# Mutating a minibinder against methylenetetrahydrofolate reductase

The target is methylenetetrahydrofolate reductase from Gammaproteobacteria.

Target sequence: MLLGGVTIPERHLVKGDEHLRVFKKIEAGCSFFVSQGVYDVHASKDFLSDYYYYGKKHGIPLVPIIFTLTPCGSHKTLQFMKWLGINIPRWLENDLIHSDDILQQSVDHSEQSWRELKAFADEKGIPIGCNIESVAVRKVEIDASIALLNRINSI

Starting binder: RRYRSLRFGMVFNPPGVDKSKSKVLSYSDNSVIFRLTIRRGDRVTETILRLSFEDEVYRLERL

Co-folded model of the target and the binder:
Amino acid sequence: MLLGGVTIPERHLVKGDEHLRVFKKIEAGCSFFVSQGVYDVHASKDFLSDYYYYGKKHGIPLVPIIFTLTPCGSHKTLQFMKWLGINIPRWLENDLIHSDDILQQSVDHSEQSWRELKAFADEKGIPIGCNIESVAVRKVEIDASIALLNRINSI
Amino acid sequence: RRYRSLRFGMVFNPPGVDKSKSKVLSYSDNSVIFRLTIRRGDRVTETILRLSFEDEVYRLERL
Repeated sequence: MLLGGVTIPERHLVKGDEHLRVFKKIEAGCSFFVSQGVYDVHASKDFLSDYYYYGKKHGIPLVPIIFTLTPCGSHKTLQFMKWLGINIPRWLENDLIHSDDILQQSVDHSEQSWRELKAFADEKGIPIGCNIESVAVRKVEIDASIALLNRINSI
Repeated sequence: RRYRSLRFGMVFNPPGVDKSKSKVLSYSDNSVIFRLTIRRGDRVTETILRLSFEDEVYRLERL
């Protein structure tokens, strides 16, 4: 059995220390991390970069970072995710709110985010993965989450 | 804050893994059972895993 911690890569934009929190939890026995839902790829890349260079500098092996992709099926769910502290850039919030199909738009964004994170991590040799998660329980959101997993499987 | 969500599986692509894919087998508010398939060169492995979240900690178990 492996123990995993929570990480919040988007907190790194404000605090700048998410990688240090991760390393503290590694010392405490965590062997992987699962993130809160991520919508801001740049924040996640900043976190991964600091994680990589700090580990390299101090000779600490990196454990896997599992990024959570969370489709958004409604404006209400969007506001709930913001309340949880998920960073949704203003331009992305506008694209979601004004889209003809917010759920499908968020799935497309999540797949693109994974492609970008994977390319970034592969270049540096950072062990990452992803987790598909829905904060809503309606059938359409469940189906969209499973469809997203199937897309990720083919990458 | 604590919140509950449904999880549908995990893929993992560390250095040395050529491909990974996941298939959800069952899920609940706090856990998911999934099959993880990993290819490393000519070797393919399949593992049944439970990912659970309780008391601010994730647990990953081989079934």

All structures and outcomes here come from computation, and none has been measured.

## Y27E

Y27, in the binder's second strand, only grazes target I142. With Y27E, predicted binding falls sharply. Glutamate finds no steady partner, and contacts vanish elsewhere in the binder. So light a contact hardly explains the loss; tyrosine may support the binder's own fold. The starting design remains the parent, the best design so far.

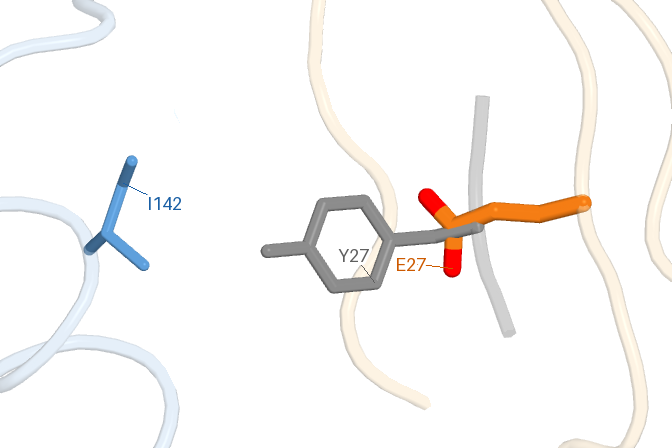
Y27E beside target I142, with the old side chain gray, the new one orange and target residues blue. Each close-up shows one of several predicted models, with close polar atoms joined by dashes; some don't hold up in repeat predictions, and the text doesn't count them.

## F8W/K21R/R59N/L60M

Binder F8, in the first strand, lies against target I132, S134, I142, S145 and I146. K21 touches target N153, while R59 and L60, in the fifth strand, cover target M1, L2, L3 and F32. With these mutations present, the modelled hold loosens. Tryptophan trades side-chain contact with I132 and S134 for E133, N59 loses L3, and M60 loses its packing with L2. Poorer nonpolar fit is plausible, though no single mutation can be blamed.

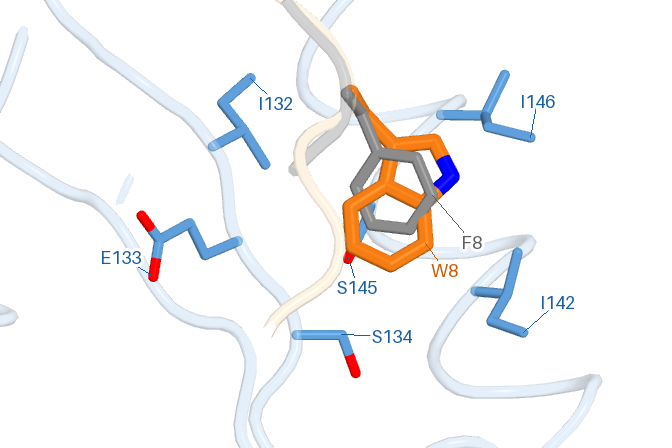
F8W among target I132, E133, S134, I142, S145 and I146.

## L6I/N13V/E56M/Y58H

Binder L6, N13 and Y58 form backbone hydrogen bonds with target S134, I128 and G4, respectively; loop residue E56 brushes target V6. For predicted binding, this set is highly detrimental. The mutant cannot be placed reliably on the target, so no contacts are available to explain the result.

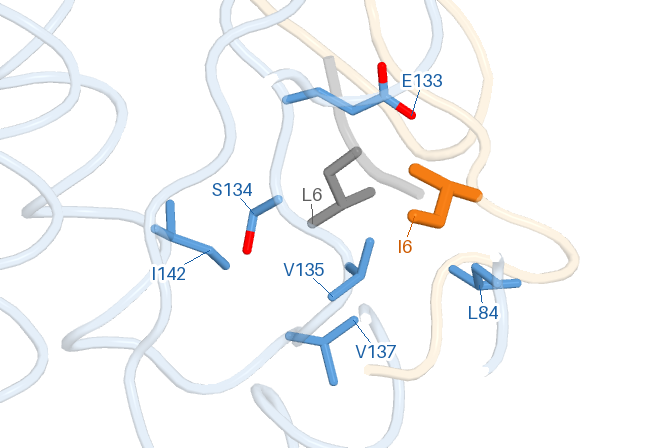
L6I laid onto the parent's pose, near target S134, V137 and I142.

## Y58W

The ring of binder Y58 rests against target G4, V6, F32 and V34. Predicted binding goes down with Y58W. Tryptophan keeps the backbone bond to G4 but loses V6, suggesting that the larger ring fits this nonpolar patch less well.

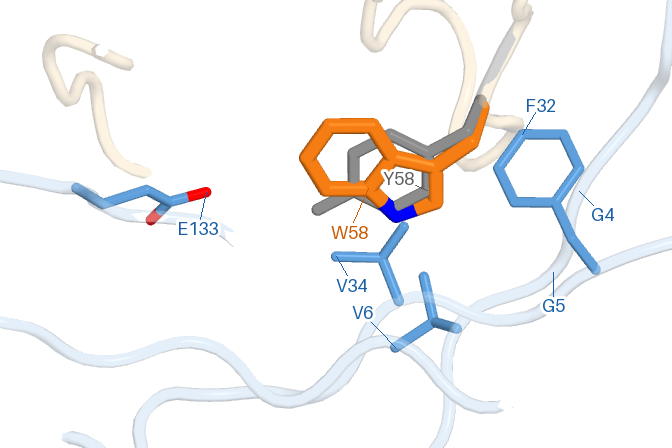
Y58W beside target G4, V6, F32 and V34.

## M10I

M10, in the binder's first strand, contacts target I66. Provided M10I is present, the hold is predicted to tighten. Isoleucine still meets I66, and neighboring binder V11 now rests against target C130. Beta-branched residues favor strands, so isoleucine may steady this segment while preserving its nonpolar contact. The mutant becomes the parent.

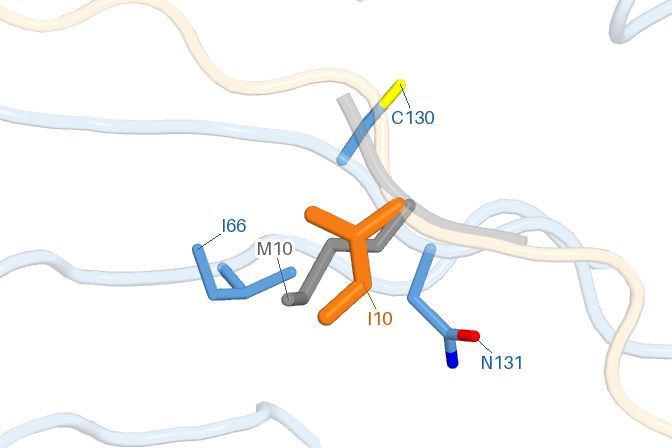
M10I with target I66, C130 and N131.

## Y3K/L6M/K19I/E61P

Binder loop residue Y3 touches target F80 and L84, and L6 meets target V137 and I142. K19 hydrogen-bonds to the backbone of target N153, S154 and I155, while E61 touches target M1. The set is strongly detrimental to modelled binding. K3 and I19 have no steady partners, M6 loses the backbone bond to target S134, and P61 scarcely reaches M1. Any of these losses could contribute.

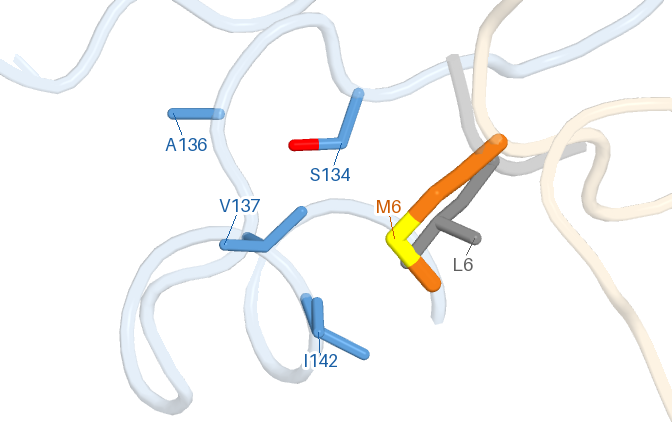
L6M near target S134, V137 and I142.

## L51F

L51, in the binder's fourth strand, sits against target F32. With L51F, computed binding drops steeply. Phenylalanine keeps F32 and adds target V34 and N131, so lost contact is not the explanation. The ring may crowd these particular surroundings.

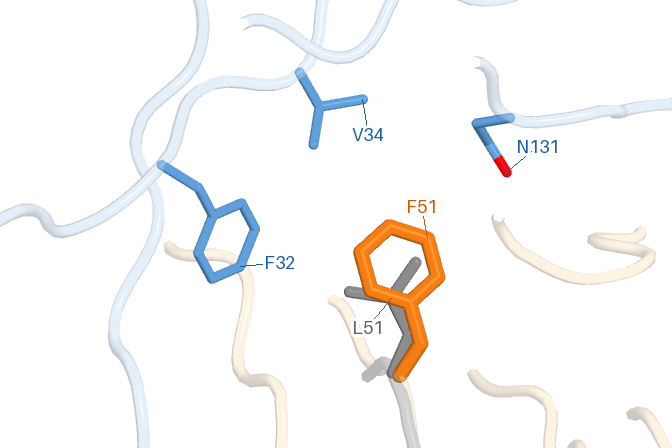
L51F beside target F32, V34 and N131.

## R7N/V11W/Y27V/L60H

Binder R7 forms a salt bridge with target E133, and V11 touches target C130 and I152. Y27 skims target I142, and L60 meets target L2 and F32. With all four mutated, the predicted hold loosens greatly. N7 replaces the salt bridge with hydrogen bonds to N131 and E133, and W11 extends to I132, L149 and N153. V27 loses touch, while H60 puts a polar ring against nonpolar partners. The added contacts do not compensate, and the cause remains unresolved.

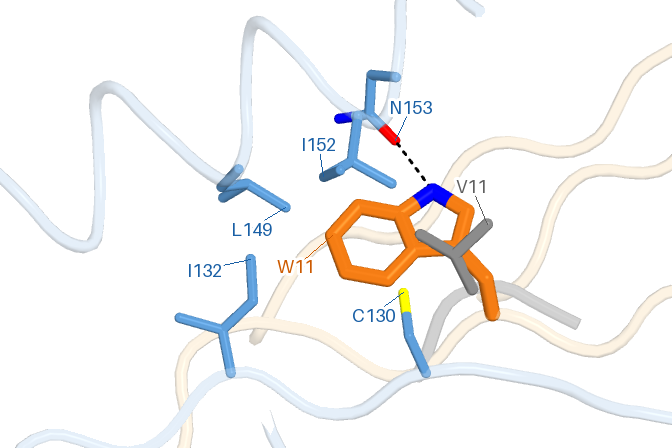
V11W among target C130, I132, L149, I152 and N153.

## L6F/F12E/K21N/R59H

Binder L6 contacts target V137 and I142; F12, K21 and R59 touch target P64, N153 and M1, respectively. For predicted binding, the combination is severely detrimental. F6, N21 and H59 keep their partners, but E12 leaves P64 and only skirts I128 and G129. A charge at this formerly nonpolar contact is a plausible cost, although it is not tested alone.

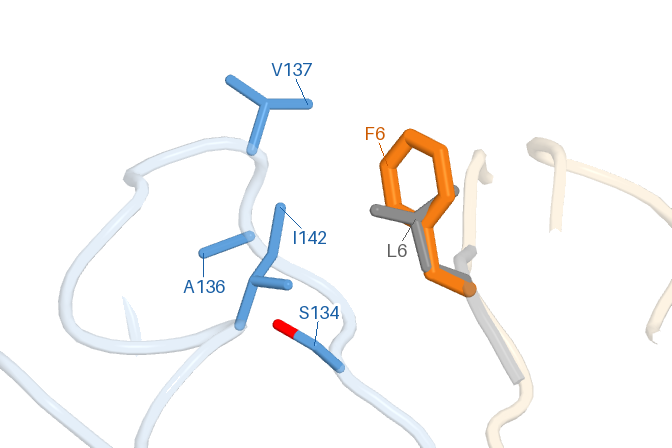
L6F near target S134, V137 and I142.

## R7F

Binder R7 both lies along target E133 and pairs with its charge. With R7F, predicted binding stays about level. Phenylalanine gives up the salt bridge but still covers E133, suggesting that the charge pair is dispensable. The parent is unchanged.

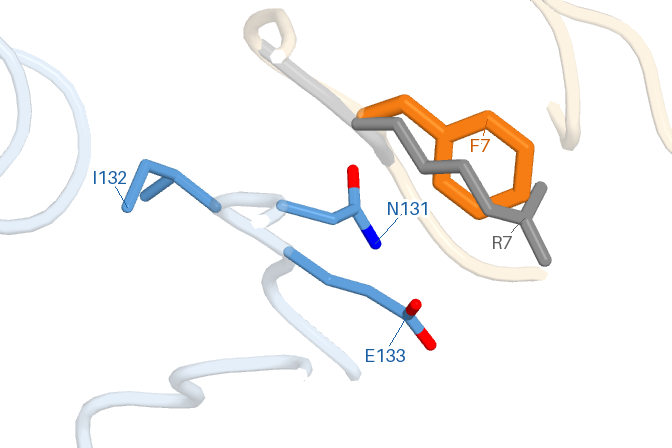
R7F beside target N131, I132 and E133.

## I10W/K21N/V57S/R59Y

Binder I10 meets target I66, and K21 meets target N153. V57 lightly touches target L3 and G4, and R59 contacts target M1. Given these mutations, the modelled hold weakens. W10 spreads onto F32, V34 and N131, Y59 adds L3, and the other two keep their partners. The contacts offer no clear explanation, though tryptophan may be too bulky here.

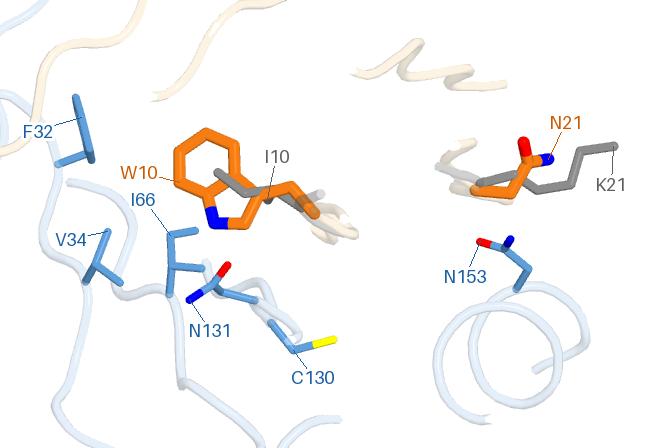
I10W and K21N with target F32, V34, I66, N131 and N153.

## V57I

V57, in the binder's fifth strand, makes glancing contact with target L3 and G4. For predicted binding, V57I is essentially neutral. Isoleucine is just as peripheral, so its extra carbon apparently finds nothing to fill. It is not retained.

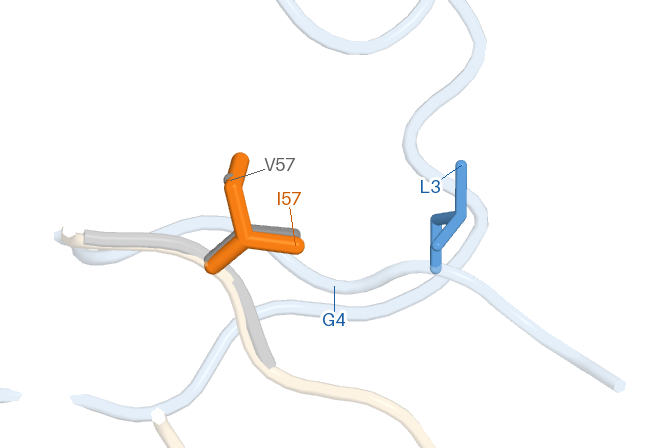
V57I beside target L3 and G4.

## S22A

S22, in the binder's second strand, hydrogen-bonds through its backbone to target N153. Computed binding holds roughly steady with S22A. Alanine preserves that bond, so the hydroxyl appears unnecessary. The parent stays as it is.

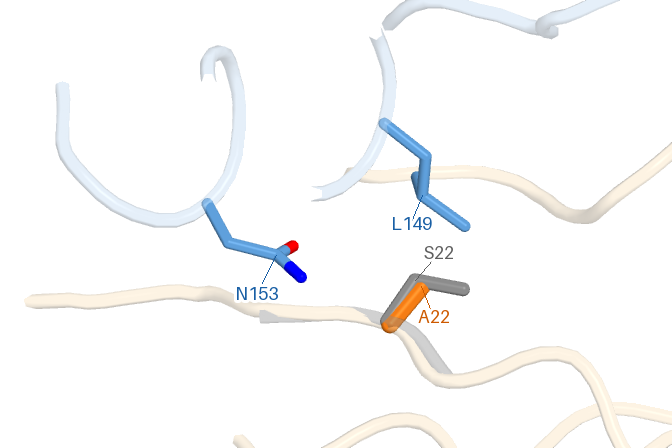
S22A near target L149 and N153.

## R7F/S22A/V24P/L51F

Binder R7 pairs with target E133, S22 bonds to target N153, V24 just reaches target L149, and L51 touches target F32. With these mutations together, the predicted hold tightens. F7 and A22 behave as before, P24 settles against L149, and F51 meets V34 and N131 but no longer F32. Binder I10 and N13 gain packing with target N131 and I128.

Alone, R7F and S22A are neutral and L51F is very costly. Proline's closer contact or a repositioned F51 may explain the difference, but V24P is never isolated, so the gain belongs to the combination. All four pass into the new parent.

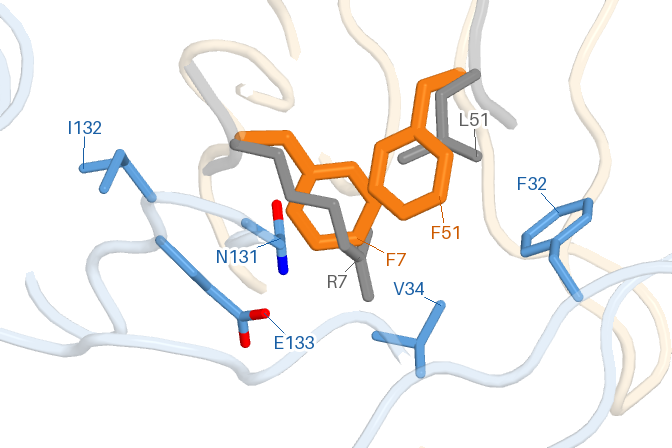
R7F and L51F with target F32, V34, N131 and E133.

## K19L

Binder K19, in the second strand, hydrogen-bonds to the backbone of target N153, S154 and I155. For modelled binding, K19L is strongly detrimental. Leucine makes no steady contact, just as isoleucine made none earlier. Neither side chain can donate hydrogen bonds, which probably accounts for this lost anchor. Binder N13 also loses its bond to target D122.

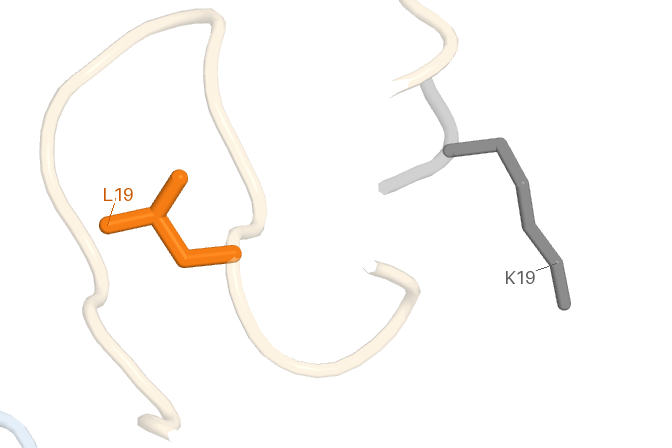
K19L, with the parent laid onto the mutant's pose.

## A22I

Binder A22 holds target N153 through a backbone hydrogen bond. With A22I, predicted binding declines. Isoleucine keeps the bond and reaches target L149, but binder I10, F12 and N13 lose contact with target N131, I66 and W114, respectively. Since serine and alanine both fit, the extra bulk may shift the binder.

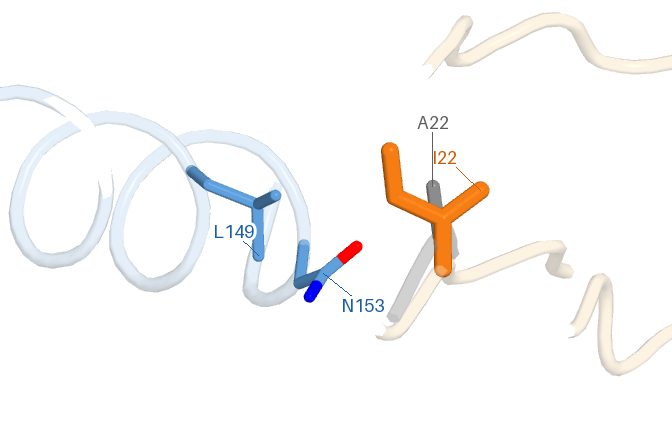
A22I beside target L149 and N153.

## F7Y/F8M/I10T/K21H

Binder F7 covers target E133, F8 nestles between target I132 and the I142–I146 helical turn, I10 meets target I66 and N131, and K21 touches target N153. With this set present, the hold is expected to loosen markedly. Y7 and H21 keep their partners, M8 loses target S134, and T10 hydrogen-bonds to N131 but abandons I66. Weaker nonpolar packing is a likely contributor, though the effects cannot be separated.

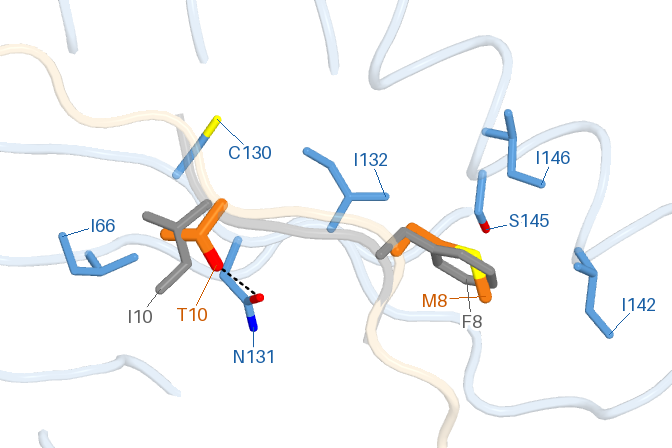
F8M and I10T with target I66, N131, I132, I142 and I146.

## The resulting design

The best design carries R7F/M10I/S22A/V24P/L51F. It is predicted to bind better than the starting design, with a confidently modelled interface.

Final binder: RRYRSLFFGIVFNPPGVDKSKAKPLSYSDNSVIFRLTIRRGDRVTETILRFSFEDEVYRLERL

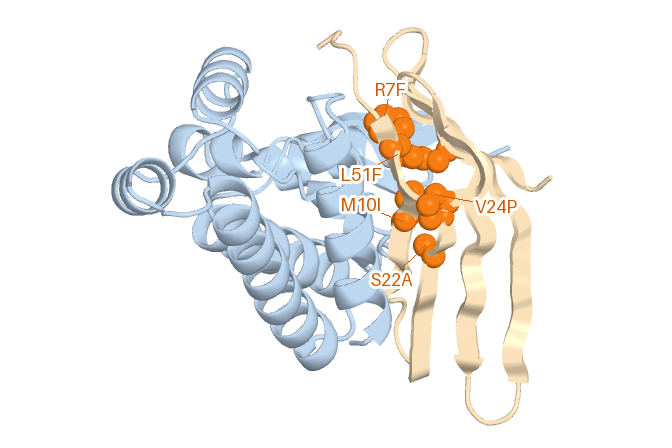
The final complex, with the target pale blue, the binder pale orange and side chains that differ from the start as orange spheres.

## What this target wants

The predictions favor backbone pairing along two target strands: binder residues 6–13 with target I128–S134, and binder Y58 and L60 with target G4 and L2. Nonpolar side chains accompany this pairing. Isoleucine is preferred to methionine at binder position 10, against target I66, and tyrosine to tryptophan at 58. L6, F8, V11, F12 and L60 are worth keeping, although they are altered only in groups.

Elsewhere on the binder, the predictions favor lysine at 19 for hydrogen bonds to the target backbone, a small residue at 22, and tyrosine over glutamate at 27. Position 7 accepts arginine or phenylalanine, and 57 valine or isoleucine. F51 is favored only in company with F7, A22 and P24.

They disfavor a purely nonpolar residue at 19 and bulk added merely to reach more of the target: a larger side chain can touch more residues and still lower predicted binding.